Engineer: The target is a UPF0033 domain-containing protein from Asticcacaulis, possibly one domain of it: MTNLTKYIVDARGHRCPVPTLRLRKRLEETSQGTVVILWVDDPMAKVDVPHFCNKNNYIITSFNFEGDFMTFAVTRSGAD

The starting binder is a nanobody: EVQLVESGGGLVQAGGSLRLSCVASGIILSDHQMAWYRQPPGNERDWVATILGSRTVYADSVKGRFTVSRDNAKNTLYLQMNSLEPEDTATYYCWDFMAMIWGQGTLVTVSS

Computed backbone of the complex, before any changes:
Amino acid sequence: MTNLTKYIVDARGHRCPVPTLRLRKRLEETSQGTVVILWVDDPMAKVDVPHFCNKNNYIITSFNFEGDFMTFAVTRSGAD
Amino acid sequence: EVQLVESGGGLVQAGGSLRLSCVASGIILSDHQMAWYRQPPGNERDWVATILGSRTVYADSVKGRFTVSRDNAKNTLYLQMNSLEPEDTATYYCWDFMAMIWGQGTLVTVSS
């Protein structure tokens, strides 16, 4: 099935705070444990996304450079 | 001048155990989201586990065999590896998602 795209947040072309706000919205819309993939090309995202995730207790499971953009795999594992 | 220094690698028989260490300087390790990665010979680096605060998440391939822990007084991250298999052979790296830096790596070789 091709449902993978509903877990991708394409924030390329946007700058802080749009990428992290869209990431949070998607994480809140999906079940806990679901991995959401953020696509982002704002140069500040390599600083902003990890700090945002740390502050909100979002777990990063992958970070990659894709040439002209970055990807972050993020989950909100474990309910409190 | 953030530094991460991995150690504890070596040669171990299949079924054995090893504990790796990652000593951090220039940061307070418990405030950062930290990870272990590994790079098998001739392959890309693979994510092993992430720790944030008291929460840990593991890759499926190591779940139940590997455990991440932290000693805040020593500013050191640990990876306890049990039930080791030849496919666990790799250079293991400590990663800091907030500082975006790697350590130099420590080689683990698991022989059959």
């Amino acid at each position: 099935m091709t449902n993978l795209t509903k877990y991708i947040v394409d924030a390329r072309g946007h700058r802080c705070p749009v990428p992290t706000l869209r990431l949070r919205k998607r994480l809140e819309e999906t079940s806990q444990g679901t991995v959401v993939i953020l696509w982002v090309d704002d140069p500040m995202a390599k600083v902003d996304v990890p700090h945002f995730c740390n502050k909100n207790n979002y777990i990063i499971t992958s970070f990659n450079f894709e040439g002209d953009f970055m990807t972050f795999a993020v989950t909100r594992s474990g309910a409190d | 001048e953030v530094q991460l220094v991995e150690s504890g690698g070596g040669l171990v028989q299949a079924g054995g155990s090893l504990r790796l260490s990652c000593v951090a300087s220039g940061i307070i390790l418990s405030d950062h989201q930290m990870a272990w990665y590994r790079q098998p010979p001739g392959n890309e680096r693979d994510w092993v586990a992430t720790i944030l605060g008291s929460r840990t998440v593991y890759a499926d391939s190591v779940k139940g065999r590997f455990t991440v822990s932290r000693d805040n007084a020593k500013n050191t991250l640990y990876l306890q590896m049990n039930s080791l298999e030849p496919e666990d052979t790799a250079t293991y790296y400590c990663w800091d998602f907030m500082a975006m830096i790697w350590g130099q790596g420590t080689l683990v070789t698991v022989s059959s």

How does it sit?

Analyst: Every structure and binding effect here is computed, not measured. Numbering is sequential along each chain, without an antibody scheme.

The binder lies against a target strand. Its Q33 hydrogen-bonds to the backbone of target Y58 and I60, and its T50 to that of I60. Binder L52 and V57 cover target I59, while framework W47 meets target T61. In CDR3, F97 and M100 share target F63, and M98 rests on helical target residues H51 and N54.

Engineer: Step 1 mutates the binder with Q33N and M98L, changing that strand-bonding glutamine and the methionine on the helix. What happens?

Analyst: Computed binding drops sharply, and no reliable pose emerges. Asparagine may be too short to reach the backbone, but neither mutation is isolated.

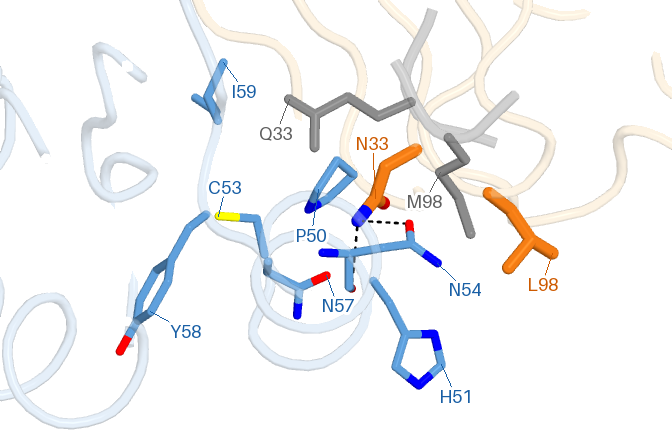
Q33N and M98L near target H51, N54 and Y58, with old side chains gray, new ones orange and target residues blue. In every panel, a dashed line is a polar contact in that particular model; the text counts only contacts that most of the models share.

Engineer: Step 2 pairs V57I with F97M. The valine touches target I59, the phenylalanine target I60 and F63.

Analyst: It underperforms badly in silico. Losing the aromatic ring could matter, though there is no dependable pose to check.

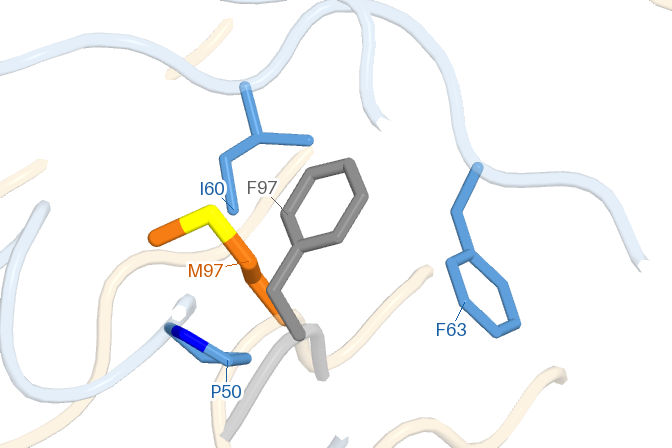
F97M beside target P50, I60 and F63.

Engineer: Step 3 combines F97S with T50N, at the threonine bonded to target I60.

Analyst: Computed binding falls steeply, leaving the placement uncertain. A backbone bond and hydrophobic packing may both suffer.

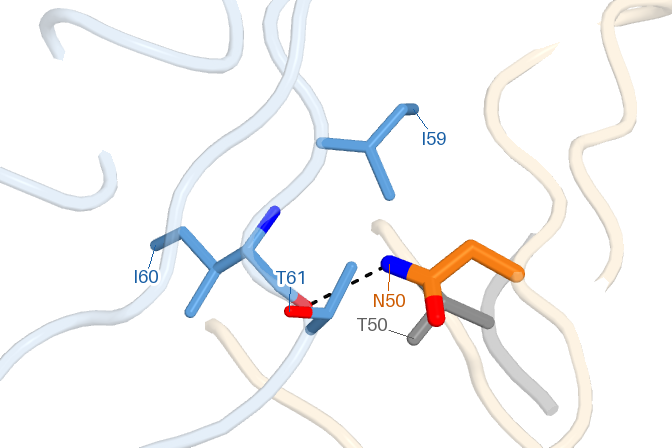
T50N beside target I59, I60 and T61.

Engineer: Step 4 makes R55P, F97L and M98W. The arginine bonds to the backbone of target S77 and touches G78.

Analyst: This falls far below the start in silico. Without a credible pose, contacts cannot say why.

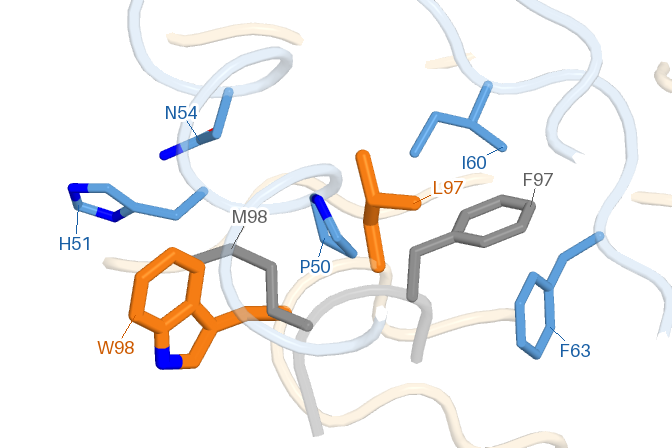
M98W and F97L near target H51, N54, I60 and F63.

Engineer: Step 5 is M34N with L52G. The methionine has no steady target contact; the leucine lies against target N54, N57 and I59.

Analyst: Computed binding goes down. Glycine only grazes target I59, and binder Q33 stops packing against target I60. Lost packing may contribute, or a polar residue at the usually buried position 34 may unsettle the binder.

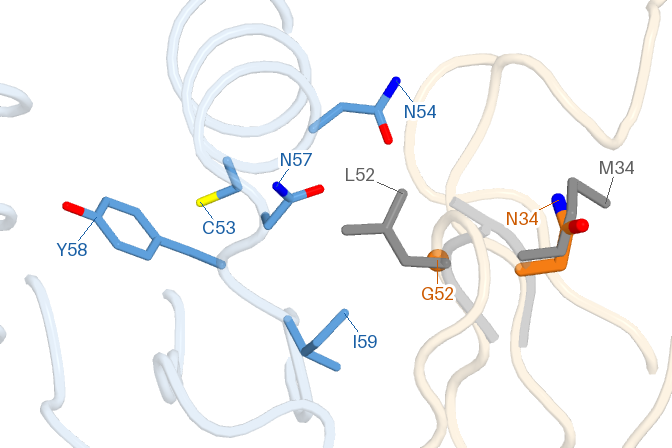
L52G and M34N with target N54, N57 and I59.

Engineer: Step 6 brings Q33W, F97L and M98Y, altering contacts with both strand and helix.

Analyst: It underperforms by a wide margin in silico, with no convincing pose. Tryptophan might crowd the strand, but the causes are entangled.

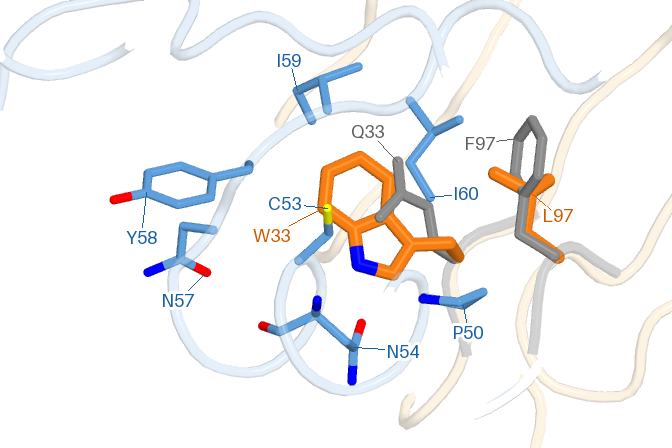
Q33W and F97L, laid onto the earlier design's pose, near target Y58, I59 and I60.

Engineer: Step 7 tries Q33W with R55H and M98N, at residues touching the target's strand, S77 loop and helix respectively.

Analyst: Computed binding plunges, and the pose is again unresolved. Every variant replacing Q33 so far fares poorly, though always alongside other mutations. The start remains the incumbent.

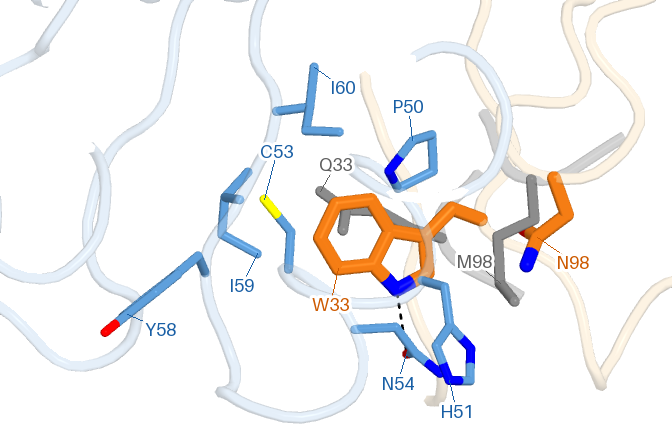
Q33W and M98N near target H51, N54, Y58 and I60.

Engineer: Step 8 makes G53T, S54T and M100Y. Only the methionine has steady contacts, with target K46 and F63.

Analyst: It outperforms the start in silico, and all three mutations carry forward. Y100 keeps both contacts, adds target P50 and hydrogen-bonds to the K46 backbone. Binder T53 brushes target N57, F97 spreads onto target T61 and S62, and M98 leaves target N54. A ring with a polar tip plausibly suits this site, though the gain belongs to the trio.

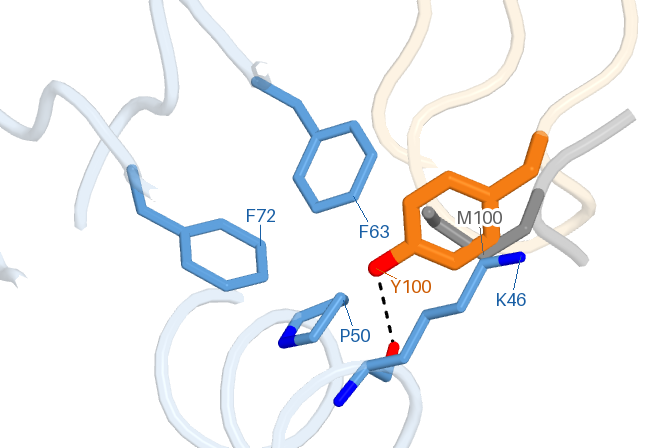
M100Y among target K46, P50, F63 and F72.

Engineer: Step 9 combines L52G and R55G, removing the leucine on target N54, N57 and I59 and the arginine bonded to target S77.

Analyst: Computed binding goes up, making this the incumbent. Both glycines merely skim the target, while binder T54 settles against target N57. Binder Q33 loses packing on target I59, and binder Y37 a backbone bond to target T61. Glycines may let CDR2 reseat. L52G also appears in step 5's decline, so its companions seem to matter.

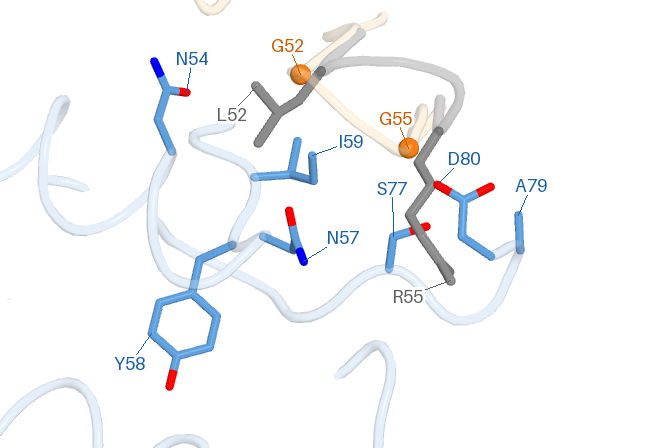
R55G and L52G near target N54, N57, I59 and S77.

Engineer: Step 10 tests M34I, away from the contacts, and F97Y, whose original ring spans target I60 through F63.

Analyst: Computed binding is essentially level, so the incumbent stays. Tyrosine keeps the packing and bonds to the backbone of target T61 and S62. Those bonds may only repay the cost of taking its hydroxyl out of water.

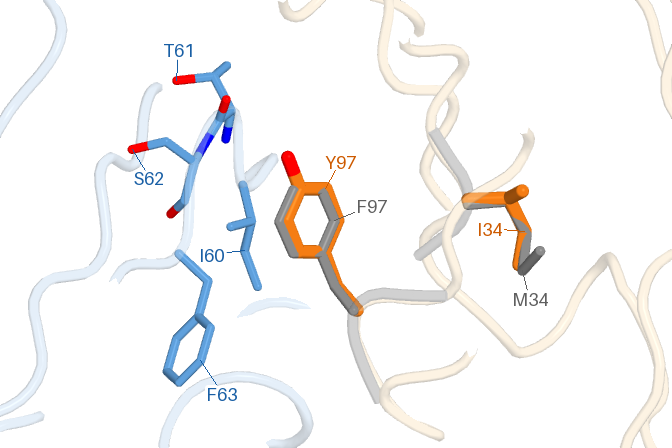
F97Y and M34I with target I60, T61, S62 and F63.

Engineer: Step 11 pairs M34I with T53R. The threonine lightly touches target N54 and N57.

Analyst: The pair outperforms in silico, and both are kept. Binder R53 and Q33 now pack against target N54, while I34 makes no steady contact. Arginine's reach may help cover the helix, but an internal effect of isoleucine remains possible.

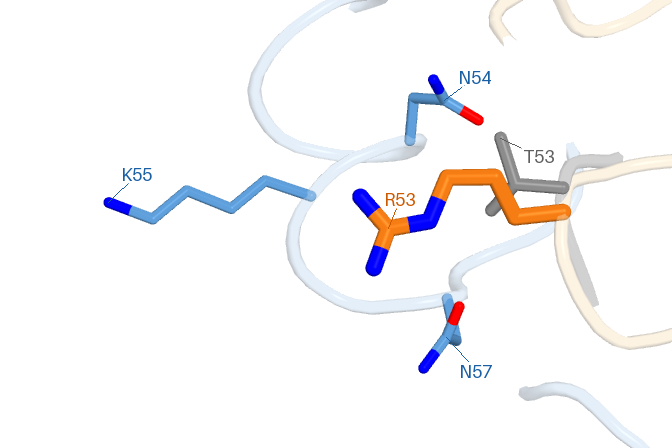
T53R beside target N54, K55 and N57.

Engineer: Step 12 is R53N and Y100F. The arginine rests on target N54; the tyrosine touches target F63 and bonds to K46.

Analyst: Computed binding declines. Phenylalanine packs against target K46, P50 and F63 without the hydrogen bond, and asparagine hardly reaches target N54. Either loss could be responsible.

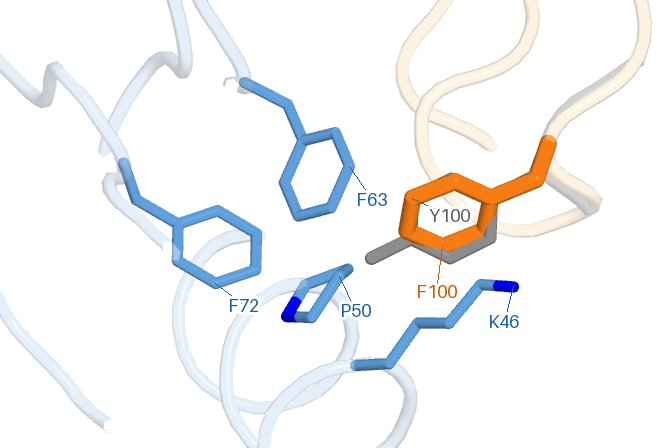
Y100F among target K46, P50, F63 and F72.

Engineer: Step 13 revisits those sites with R53K and Y100S, adding G55A where glycine skims target I59 and S77.

Analyst: It underperforms heavily in silico. Lysine still meets target N54 and alanine adds little, but serine scarcely touches target K46. Binder T54 also loses target N57, and Q33 loses target N54. Removing the ring probably contributes.

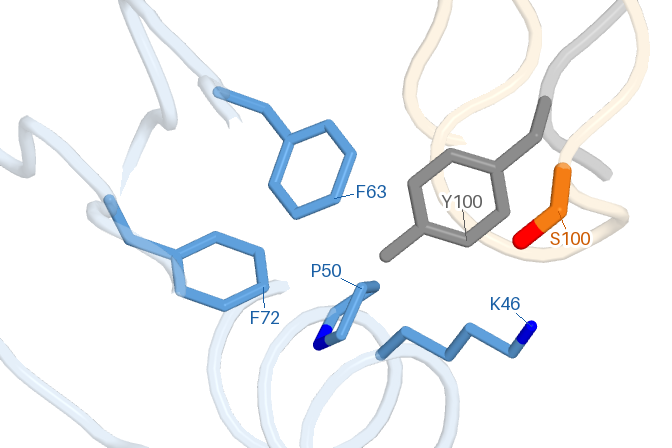
Y100S among target K46, P50, F63 and F72.

Engineer: Step 14 makes R53Q and M98Y. Both old residues touch target N54, the methionine also P50 and H51.

Analyst: Computed binding goes far down. Tyrosine hydrogen-bonds to target H51, yet it and binder Q33 lack contact with target N54, which the new glutamine only brushes. One added bond apparently cannot replace that coverage.

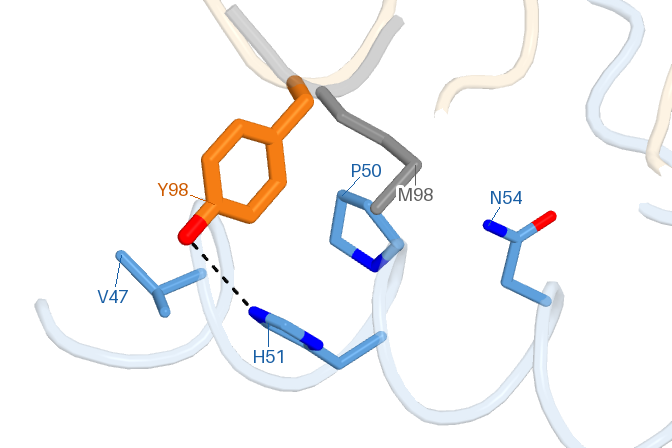
M98Y beside target V47, P50, H51 and N54.

Engineer: Step 15 tries D31N, V57I and Y100W. The aspartate's backbone bonds to target N54, the valine touches target I59 and T75, and the tyrosine target K46 and F63.

Analyst: It underperforms the incumbent in silico. Those contacts survive, tryptophan adds target F65, M70 and F72, and binder W95 gains target F63. However, F97 loses target T61 and S62, so the larger ring may displace neighboring packing.

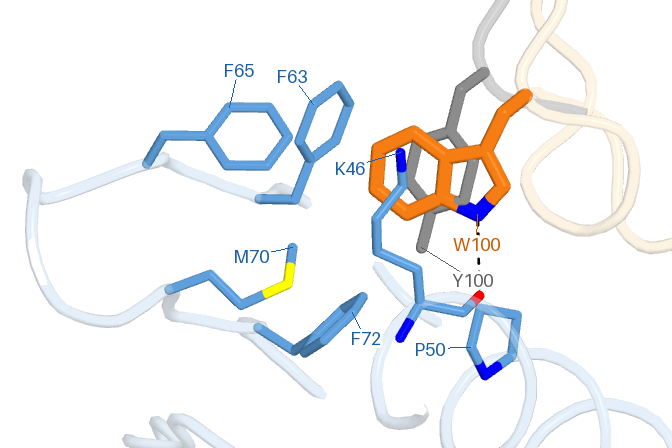
Y100W among target K46, F63, F65, M70 and F72.

Engineer: Step 16 changes two of those sites with D31K and Y100D, plus Y58M at a binder residue without steady target contact.

Analyst: Computed binding drops greatly. K31 keeps the backbone bond and D100 forms a salt bridge with target K46, but leaves F63. Binder F97 and Q33 also lose some packing. Charge pairing seems a poor substitute for the ring, although three residues change.

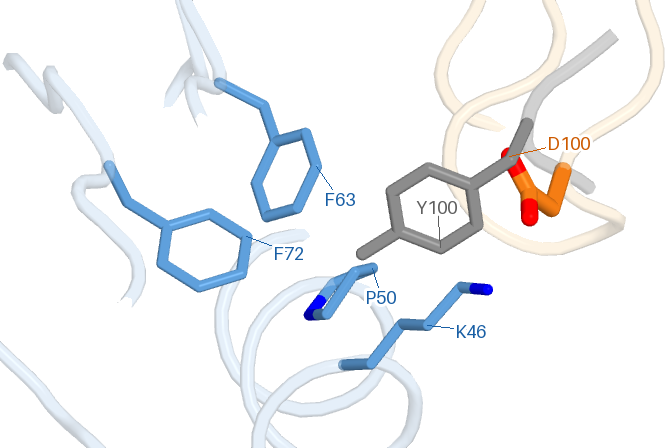
Y100D among target K46, P50, F63 and F72.

Engineer: Which design comes out best?

Analyst: The one from step 11, carrying M34I, L52G, G53R, S54T, R55G and M100Y. It far outperforms the start in silico, with a confidently predicted interface.

Its sequence is: EVQLVESGGGLVQAGGSLRLSCVASGIILSDHQIAWYRQPPGNERDWVATIGRTGTVYADSVKGRFTVSRDNAKNTLYLQMNSLEPEDTATYYCWDFMAYIWGQGTLVTVSS

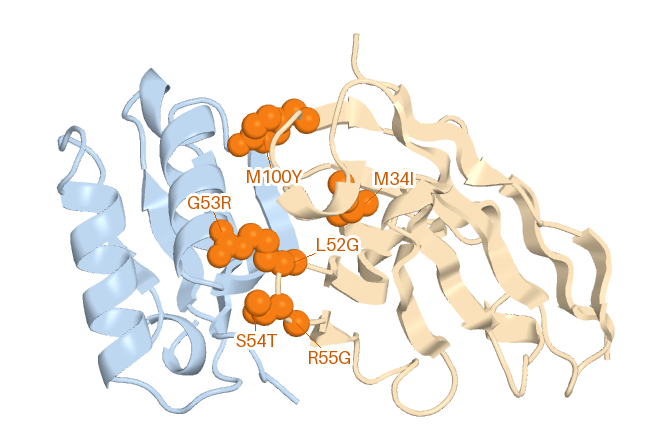
The final complex, with the target pale blue, the binder pale orange and side chains differing from the start as orange spheres.

Engineer: What does this target want from a binder?

Analyst: Mutations come in groups here, so single-position preferences are inferences. Along the target strand, the predictions favor binder Q33 and T50 for backbone hydrogen bonds, W47 and V57 for packing, and an aromatic ring at 97, either phenylalanine or tyrosine.

Around target N54, they favor the backbone bond from binder D31 and the long, flexible M98 and R53. In CDR2, glycines at 52 and 55 go together, with binder T54 against target N57. At 100, they favor tyrosine, which both covers target F63 and bonds to the K46 backbone.

They disfavor variants that replace Q33, remove the ring at 97 or 100, or put a bulky aromatic at 98. Extra contacts alone do not ensure better predicted binding, especially when existing packing is lost.